Variants of a minibinder against a PTS EIIB type-2 domain

The starting design was an 86-residue minibinder that laid its strands and helices against the helices and loops of its target, a PTS EIIB type-2 domain-containing protein from Bacillota. All structures and binding outcomes here were predicted by computation, and none came from an assay.

Target sequence: MAKLDGKKILACCANGAGSSLMMELAIQKVTKRHNIKPAELTHCPISEGQSAAKNYDVVFCSKAFAANFENLGGNTVVIPLKNVMSDKEIEEGLQAAGLLD

Starting design: GKFIPRVIDDEIEYKGRQVPLRYYVDLVIDKDKYYLYEIDKYGIPDLMIGELKDPDGGVSKEEAIEILRSYGKAFDKLIEIIKRNN

Predicted complex (target, then binder):
């Protein structure tokens, strides 16, 4: 079983429309590539994500908003991305966080 | 650098369905570096590819095309613009 099986994953950018959807789709490419079956994978704008982040196991965000997720409490792993559409960068971030097996 | 506004108006596969995908993008080309912004209808940019505060913050032509092609046909028109840029 993969470490992220049954986990909740959030994709968060400024606007919540195209960019966060594209980030979610890039995350899905990586989870499918690694046969990871999260319990939830969704996207939202930063205004919603800041309040919701503590309910997720992993939050990907655009790098511009990394500071917004400091001091969440709990066990949420935050992975900021430069190229939010890049499945390569997402894979690298999960690897660096020890979340890929 | 070049500033190329575009409307993306196509479909993309999401959770097993083809859903409409419509948003405004600006392709910014600075020498051989490429940046892609989403612009919402209120003019607020969100950077999708690249990082402006990094002197090497854009991506190469090849990397931009690789990223965009990973979404199927949705960005084909933008890819053609990038391919034709010298």
């Amino acid at each position: 079983m993969a470490k992220l099986d049954g986990k909740k994953i959030l994709a968060c950018c400024a606007n919540g429309a195209g960019s966060s959807l594209m980030m979610e789709l890039a995350i899905q490419k990586v989870t499918k590539r690694h046969n990871i079956k999260p319990a939830e994978l969704t996207h939202c704008p930063i205004s919603e994500g800041q309040s919701a982040a503590k309910n997720y196991d992993v939050v990907f965000c655009s790098k511009a908003f990394a500071a917004n997720f400091e001091n969440l409490g709990g066990n949420t792993v935050v992975i900021p991305l430069k190229n939010v559409m890049s499945d390569k960068e997402i894979e690298e971030g999960l690897q660096a966080a020890g979340l890929l097996d | 650098g070049k500033f190329i506004p575009r409307v993306i108006d196509d479909e993309i596969e999401y959770k097993g369905r083809q859903v409409p995908l419509r948003y405004y993008v600006d392709l910014v080309i600075d020498k051989d570096k490429y940046y892609l912004y989403e612009i919402d209808k209120y003019g607020i940019p969100d950077l999708m590819i690249g990082e402006l505060k990094d002197p090497d913050g854009g991506v190469s032509k090849e990397e931009a095309i690789e990223i965009l092609r990973s979404y199927g046909k949705a960005f084909d028109k933008l890819i053609e613009i990038i391919k034709r840029n010298n």

The binder's Met48, Ile49, Ile67, Leu68, Tyr71 and Phe75 gathered around target Met85, and Met48, Tyr71 and Phe75 also reached target Met22. Binder Glu38, Asp40 and Asp46 faced the target stretch from Ala14 to Ser19, where a loop led into a helix. Farther along that helix, binder Ile12 and Tyr14 rested against target Leu25. Each round made one or more replacements in the parent, meaning the best binder design up to that point, and was compared with it.

In round 1, L68F was predicted to improve binding, and the variant became the parent. Both leucine and phenylalanine lay against target Met85 from the binder's first helix, and the ring may have offered the methionine a broader surface. Contacts also shifted elsewhere. Binder Leu47 met target Ser62, and the backbones of binder Gly50 and Asp56 gained hydrogen bonds to target Lys82, while binder Glu51 let go of that lysine and lost its salt bridge to target Lys63.

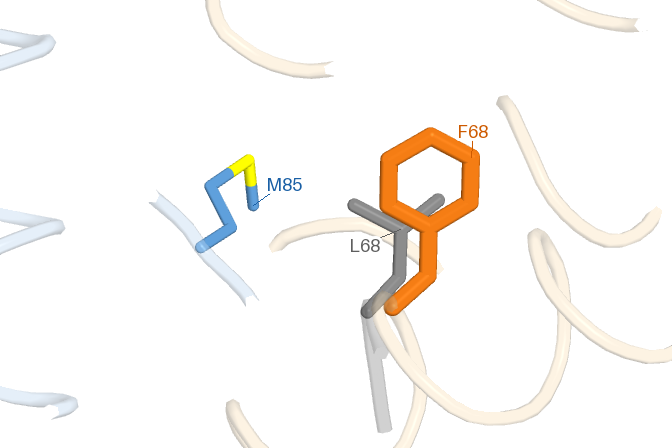
L68F beside target Met85, with the old side chain in gray, the new one in orange and the target in blue. Here and below, any dashes link polar atoms that lie close in one sampled model; the text goes by what most predictions agree on, which may be fewer bonds.

Round 2 combined E38I, I49V and S70D and gave a far poorer predicted binder, with no reliable placement on the target. Glu38, on the binder's third strand, had accepted hydrogen bonds from the backbone of target Gly18 and Ser19, which an isoleucine side chain cannot do. Valine shortened a side chain that had touched target Met85, and aspartate put a charge where serine had bonded to target Lys29. Their separate effects could not be told apart.

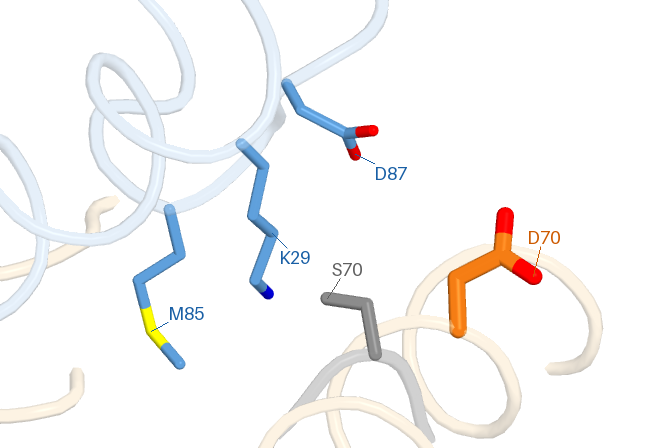
S70D, overlaid on the parent's pose, with target Lys29, Met85 and Asp87.

With L78V in round 3, computed binding went down sharply, and the complex could not be modelled with confidence. Leu78, in the binder's second helix, had no consistent contact with the target, so the interface did not explain the loss. Valine is smaller and less suited to helices, and it may have weakened the binder's own fold.

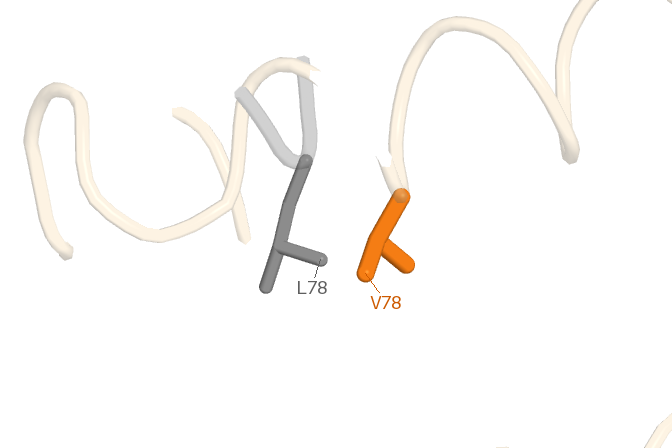
L78V, with no target residue near enough to be drawn.

D40I, in round 4, underperformed badly in silico and left the binder's position uncertain. Asp40, on the binder's third strand, had lain against target Asn15 and hydrogen-bonded to it. Isoleucine has no polar group to offer that amide, which probably made it a poor match.

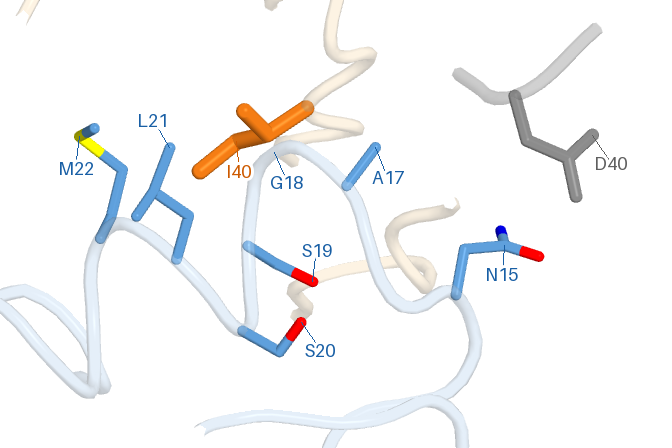
D40I, overlaid on the parent's pose, with target Asn15 and Ala17 through Met22.

Round 5 paired Y71F with F75K and was predicted to impair binding severely, yielding no trustworthy complex. Both of the parent's rings had pressed against target Met22 and Met85, and binder Tyr71 had also hydrogen-bonded to their backbones. The pair removed the hydroxyl and brought a charge to a nonpolar patch, and either could have contributed.

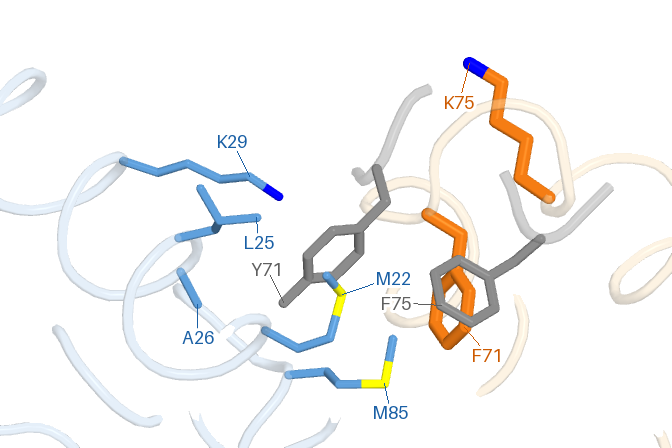
Y71F and F75K, overlaid on the parent's pose, near target Met22, Leu25 and Met85.

In round 6, F75L alone made a much poorer predicted binder, again without a dependable pose. Leucine kept this second-helix position hydrophobic, so that property was apparently not enough. Target Met22 and Met85 may have needed the size and flat face of the ring, since methionine sulfur interacts favorably with aromatic groups.

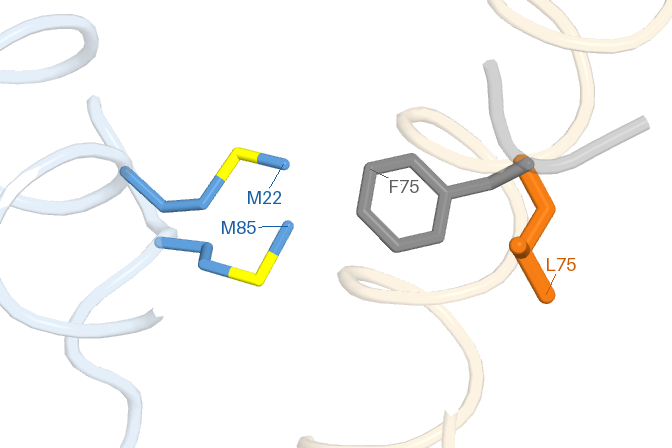
F75L beside target Met22 and Met85.

Round 7 brought together V19I, G57A and Y71F, and computed binding went down. Binder Ile19 only grazed target Leu21, while binder Ala57 settled against target Lys82, although neighboring Asp56 in the binder loop lost its backbone bond to that lysine. Binder Phe71 still touched target Met22 and Met85 and reached Lys29, but made no hydrogen bonds to the methionine backbones. The missing hydroxyl was a plausible cause, though it was not tested alone.

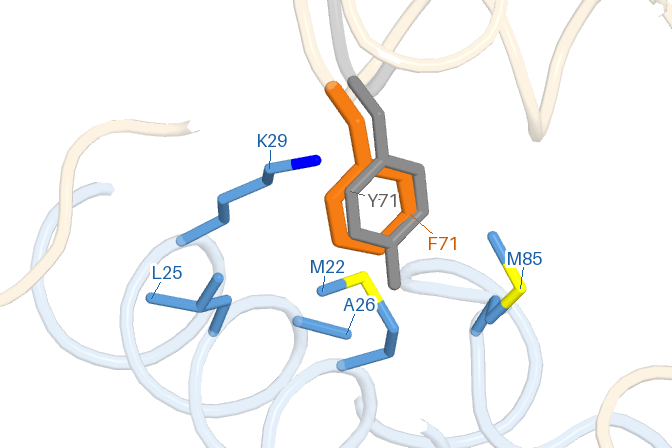
Y71F among target Met22, Leu25, Ala26, Lys29 and Met85.

E38R and I49V, in round 8, were predicted to impair binding greatly, and no clear bound arrangement emerged. Binder Glu38 had sat by target Gly18 and Ser19, at the start of a helix, where exposed backbone NH groups generally favor a negative charge. Arginine reversed that charge, though the shorter valine facing target Met85 may have shared the blame.

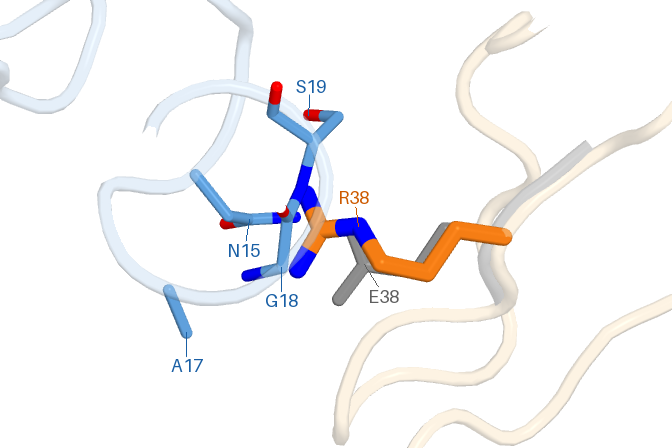
E38R, overlaid on the parent's pose, with target Asn15, Ala17, Gly18 and Ser19.

The round 9 variant, carrying Y14F, I49F and Y71F, underperformed by a wide margin in silico and could not be placed reliably. Binder Tyr14 had hydrogen-bonded to target Glu24 and His43, and binder Tyr71 to the backbones of target Met22 and Met85. Both hydroxyls were removed at once, and a ring at binder position 49 may also have crowded target Met85.

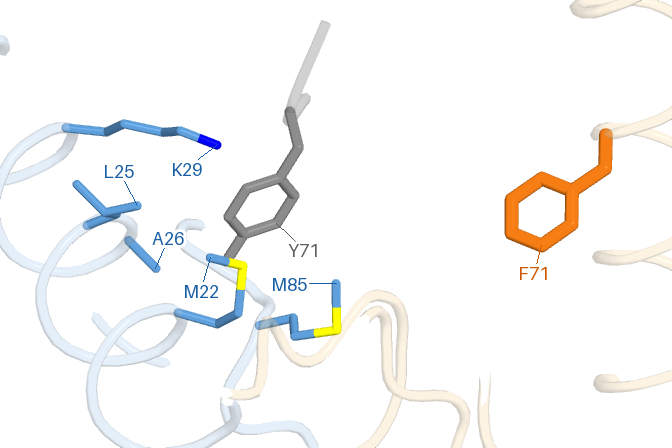
Y71F, overlaid on the parent's pose, near target Met22, Lys29 and Met85.

After E38M, M48L and Y71M in round 10, computed binding fell steeply and the pose was unresolved. Methionine could reproduce neither the hydrogen bonds of binder Glu38 nor those of binder Tyr71. On the binder's fourth strand, branched leucine may also have fitted less well than flexible methionine among target Ser19, Met22 and Met85.

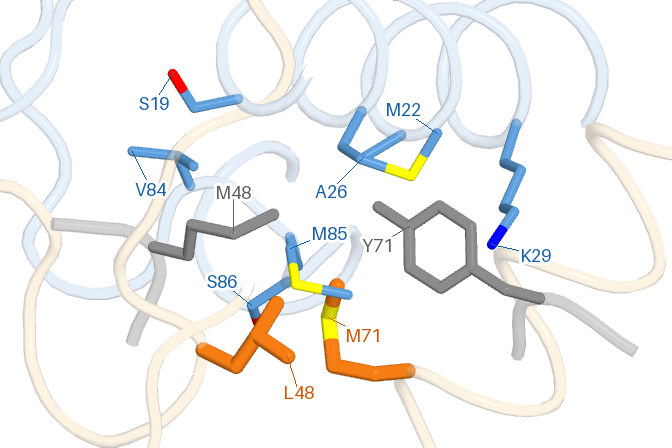
M48L and Y71M, overlaid on the parent's pose, near target Ser19, Met22, Val84 and Met85.

Round 11 introduced Y23M and L47P and produced a better predicted binder, so both were carried forward. Met23, on the binder's second strand, covered target Gly18 as the tyrosine had. Binder Pro47 lay against target Ala64, whereas leucine had touched target Ser62. Binder Ile12 and Tyr71 gained contact with target Met22 and Leu25, respectively, while binder Asp46 lost its bond to the backbone of target Ala14. Proline may have stiffened the fourth strand in a useful shape, but neither replacement could be credited alone.

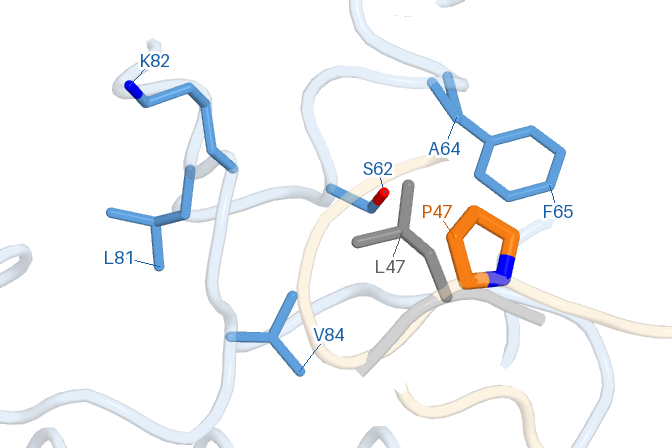
L47P near target Ser62, Ala64, Phe65 and Val84.

In round 12, M23Y with Y71E underperformed the new parent in silico. The restored binder Tyr23 touched target Met22 as well as Gly18. Binder Glu71 kept contact only with target Met85, giving up the tyrosine's hydrogen bonds and its packing against target Met22 and Leu25. Binder Ile12 and Met48 also came away from target Met22, and binder Ile67 from target Met85. A charge within this cluster may have loosened it, outweighing contacts gained elsewhere.

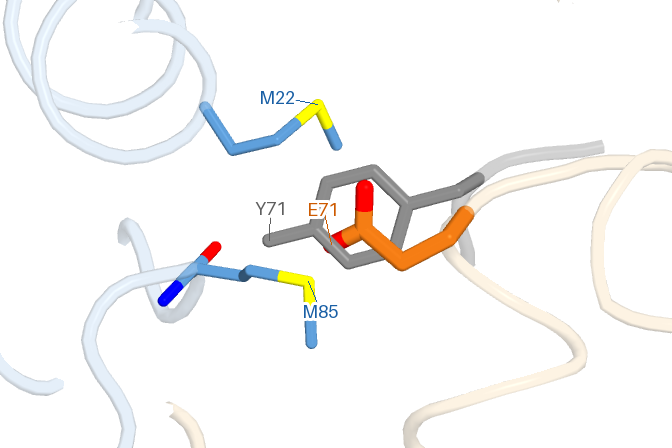
Y71E with target Met22 and Met85, the parent overlaid on the variant's pose.

Round 13 combined E13M, E51D and F68L, outperformed the parent in silico and took its place. Before and after, binder positions 13 and 51 merely brushed target Leu25 and Ala64, respectively, and position 68 lay against target Met85, so these contacts did not explain the gain. Elsewhere, binder Met23 reached target Met22 and binder Asp40 met target Asn15. Binder Met48 lost contact with target Met22 but added a backbone hydrogen bond to target Met85. The return to leucine suggested that the ring from round 1 was dispensable in this setting.

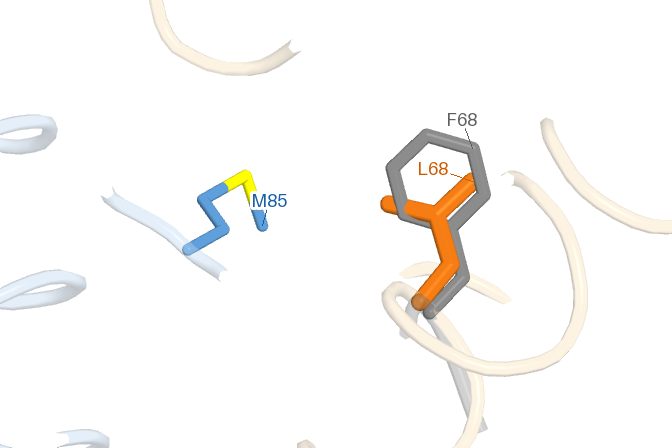
F68L beside target Met85.

G50E, D54L and E63A sent computed binding far down in round 14, with no convincing complex. Binder Gly50 had bonded through its backbone to target Lys82 and Asn83, a close approach that may have left no room for a side chain. Leucine could not keep the salt bridge between binder Asp54 and target Lys63. Binder Glu63 had only skimmed target Asn83, which made the two loop replacements the likelier causes.

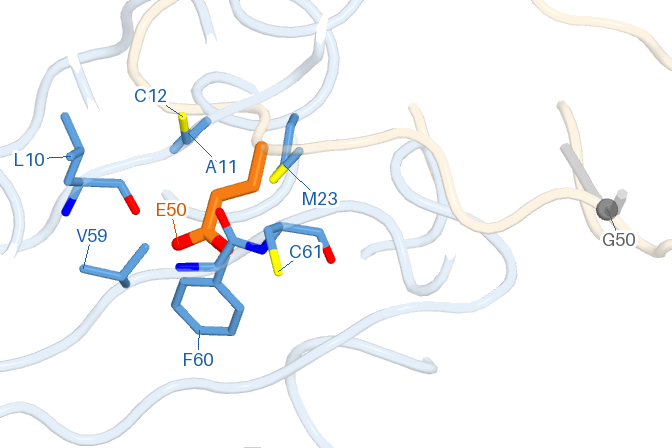
G50E, overlaid on the parent's pose, near target Cys12, Met23, Phe60 and Cys61.

In round 15, Y14I, G16D and Y71F together gave a much poorer predicted binder. On the binder's first strand, Ile14 lost the tyrosine's packing against target Leu21 and Glu24 and its hydrogen bond to the latter, and binder Ile12 slipped off target Leu25. Binder position 16 made no lasting contact in either form. Binder Phe71 stayed on the two methionines but lost the bonds to their backbones and the contact with target Leu25. A weaker hold along the target helix was a likely explanation.

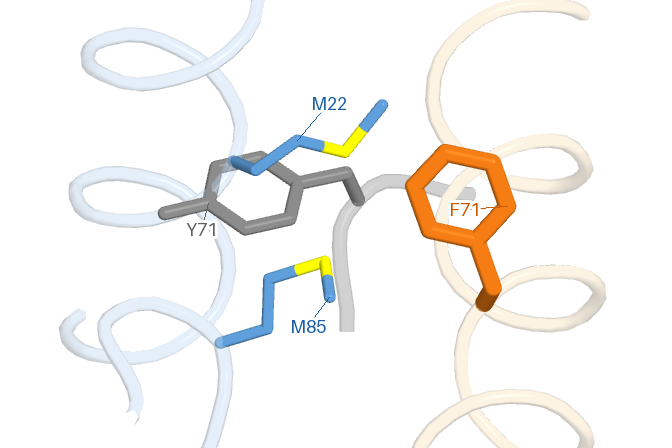
Y71F with target Met22 and Met85, the parent overlaid on the variant's pose.

Round 16 placed D46N and M48R on the binder's fourth strand and was predicted to impair binding heavily. Binder Asn46 still touched target Ala14 but lost the aspartate's hydrogen bonds to that residue's backbone and to target Ser19. Binder Arg48 took over those partners, yet the backbone pairings of binder position 48 with target Met85 and binder Gly50 with target Lys82 disappeared. The new bonds apparently did not make up for a lost acid and a bulky charge beside nonpolar residues.

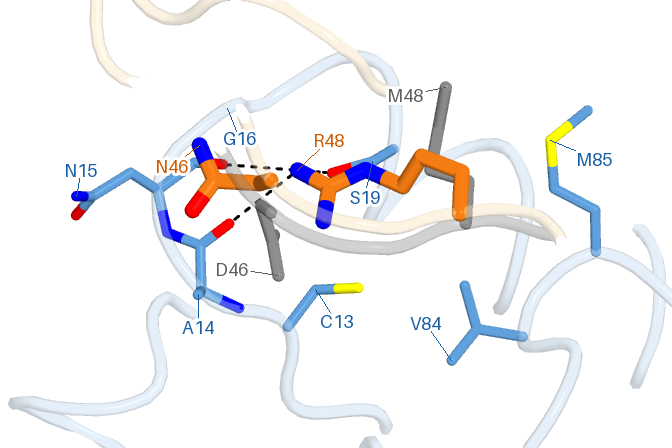
M48R and D46N near target Ala14, Ser19, Val84 and Met85.

With F75D in round 17, computed binding dropped a long way. Binder Asp75 made no sustained contact where the ring had covered target Met22 and Met85, and binder Tyr71 lost touch with target Leu25. Together with F75L, this pointed to a need for a large aromatic side chain there.

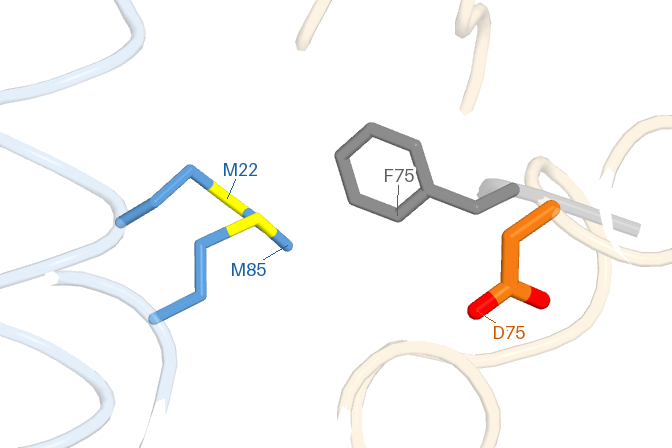
F75D beside target Met22 and Met85.

The best design overall came from round 13. It was a far better predicted binder than the start and had a confidently modelled interface. It carried E13M, Y23M, L47P and E51D, with position 68 back at leucine.

Final design: GKFIPRVIDDEIMYKGRQVPLRMYVDLVIDKDKYYLYEIDKYGIPDPMIGDLKDPDGGVSKEEAIEILRSYGKAFDKLIEIIKRNN

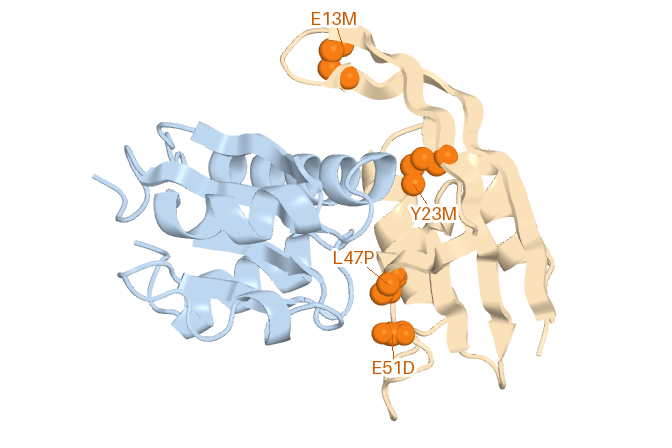
The whole final complex, with the target in pale blue, the binder in pale orange and the side chains that differ from the start as orange spheres.

The predictions favored a binder that enclosed target Met22 and Met85 in nonpolar side chains. Binder Ile12, Leu21 and Met23 covered the former, binder Met48, Ile49, Ile67 and Leu68 covered the latter, and binder Tyr71 and Phe75 spanned both. Single replacements supported phenylalanine at position 75, whereas position 68 accepted leucine or phenylalanine. Tyrosines at binder positions 14 and 71 appeared useful for combining packing with hydrogen bonds, though they were only ever changed alongside other residues, as were the favored Met23 and Pro47.

Around that core, the predictions favored acids at binder positions 38, 40 and 46, facing target Ala14 to Ser19, with only Asp40 tested alone. They also favored close backbone pairing of binder Met48 and Gly50 with the target loop from Lys82 to Met85. The changes to avoid, on this computed evidence, were charges in the methionine cluster, loss of those acids or the tyrosine hydroxyls, probably a bulky residue at binder position 50, and valine in place of binder Leu78, even though it lay outside the interface.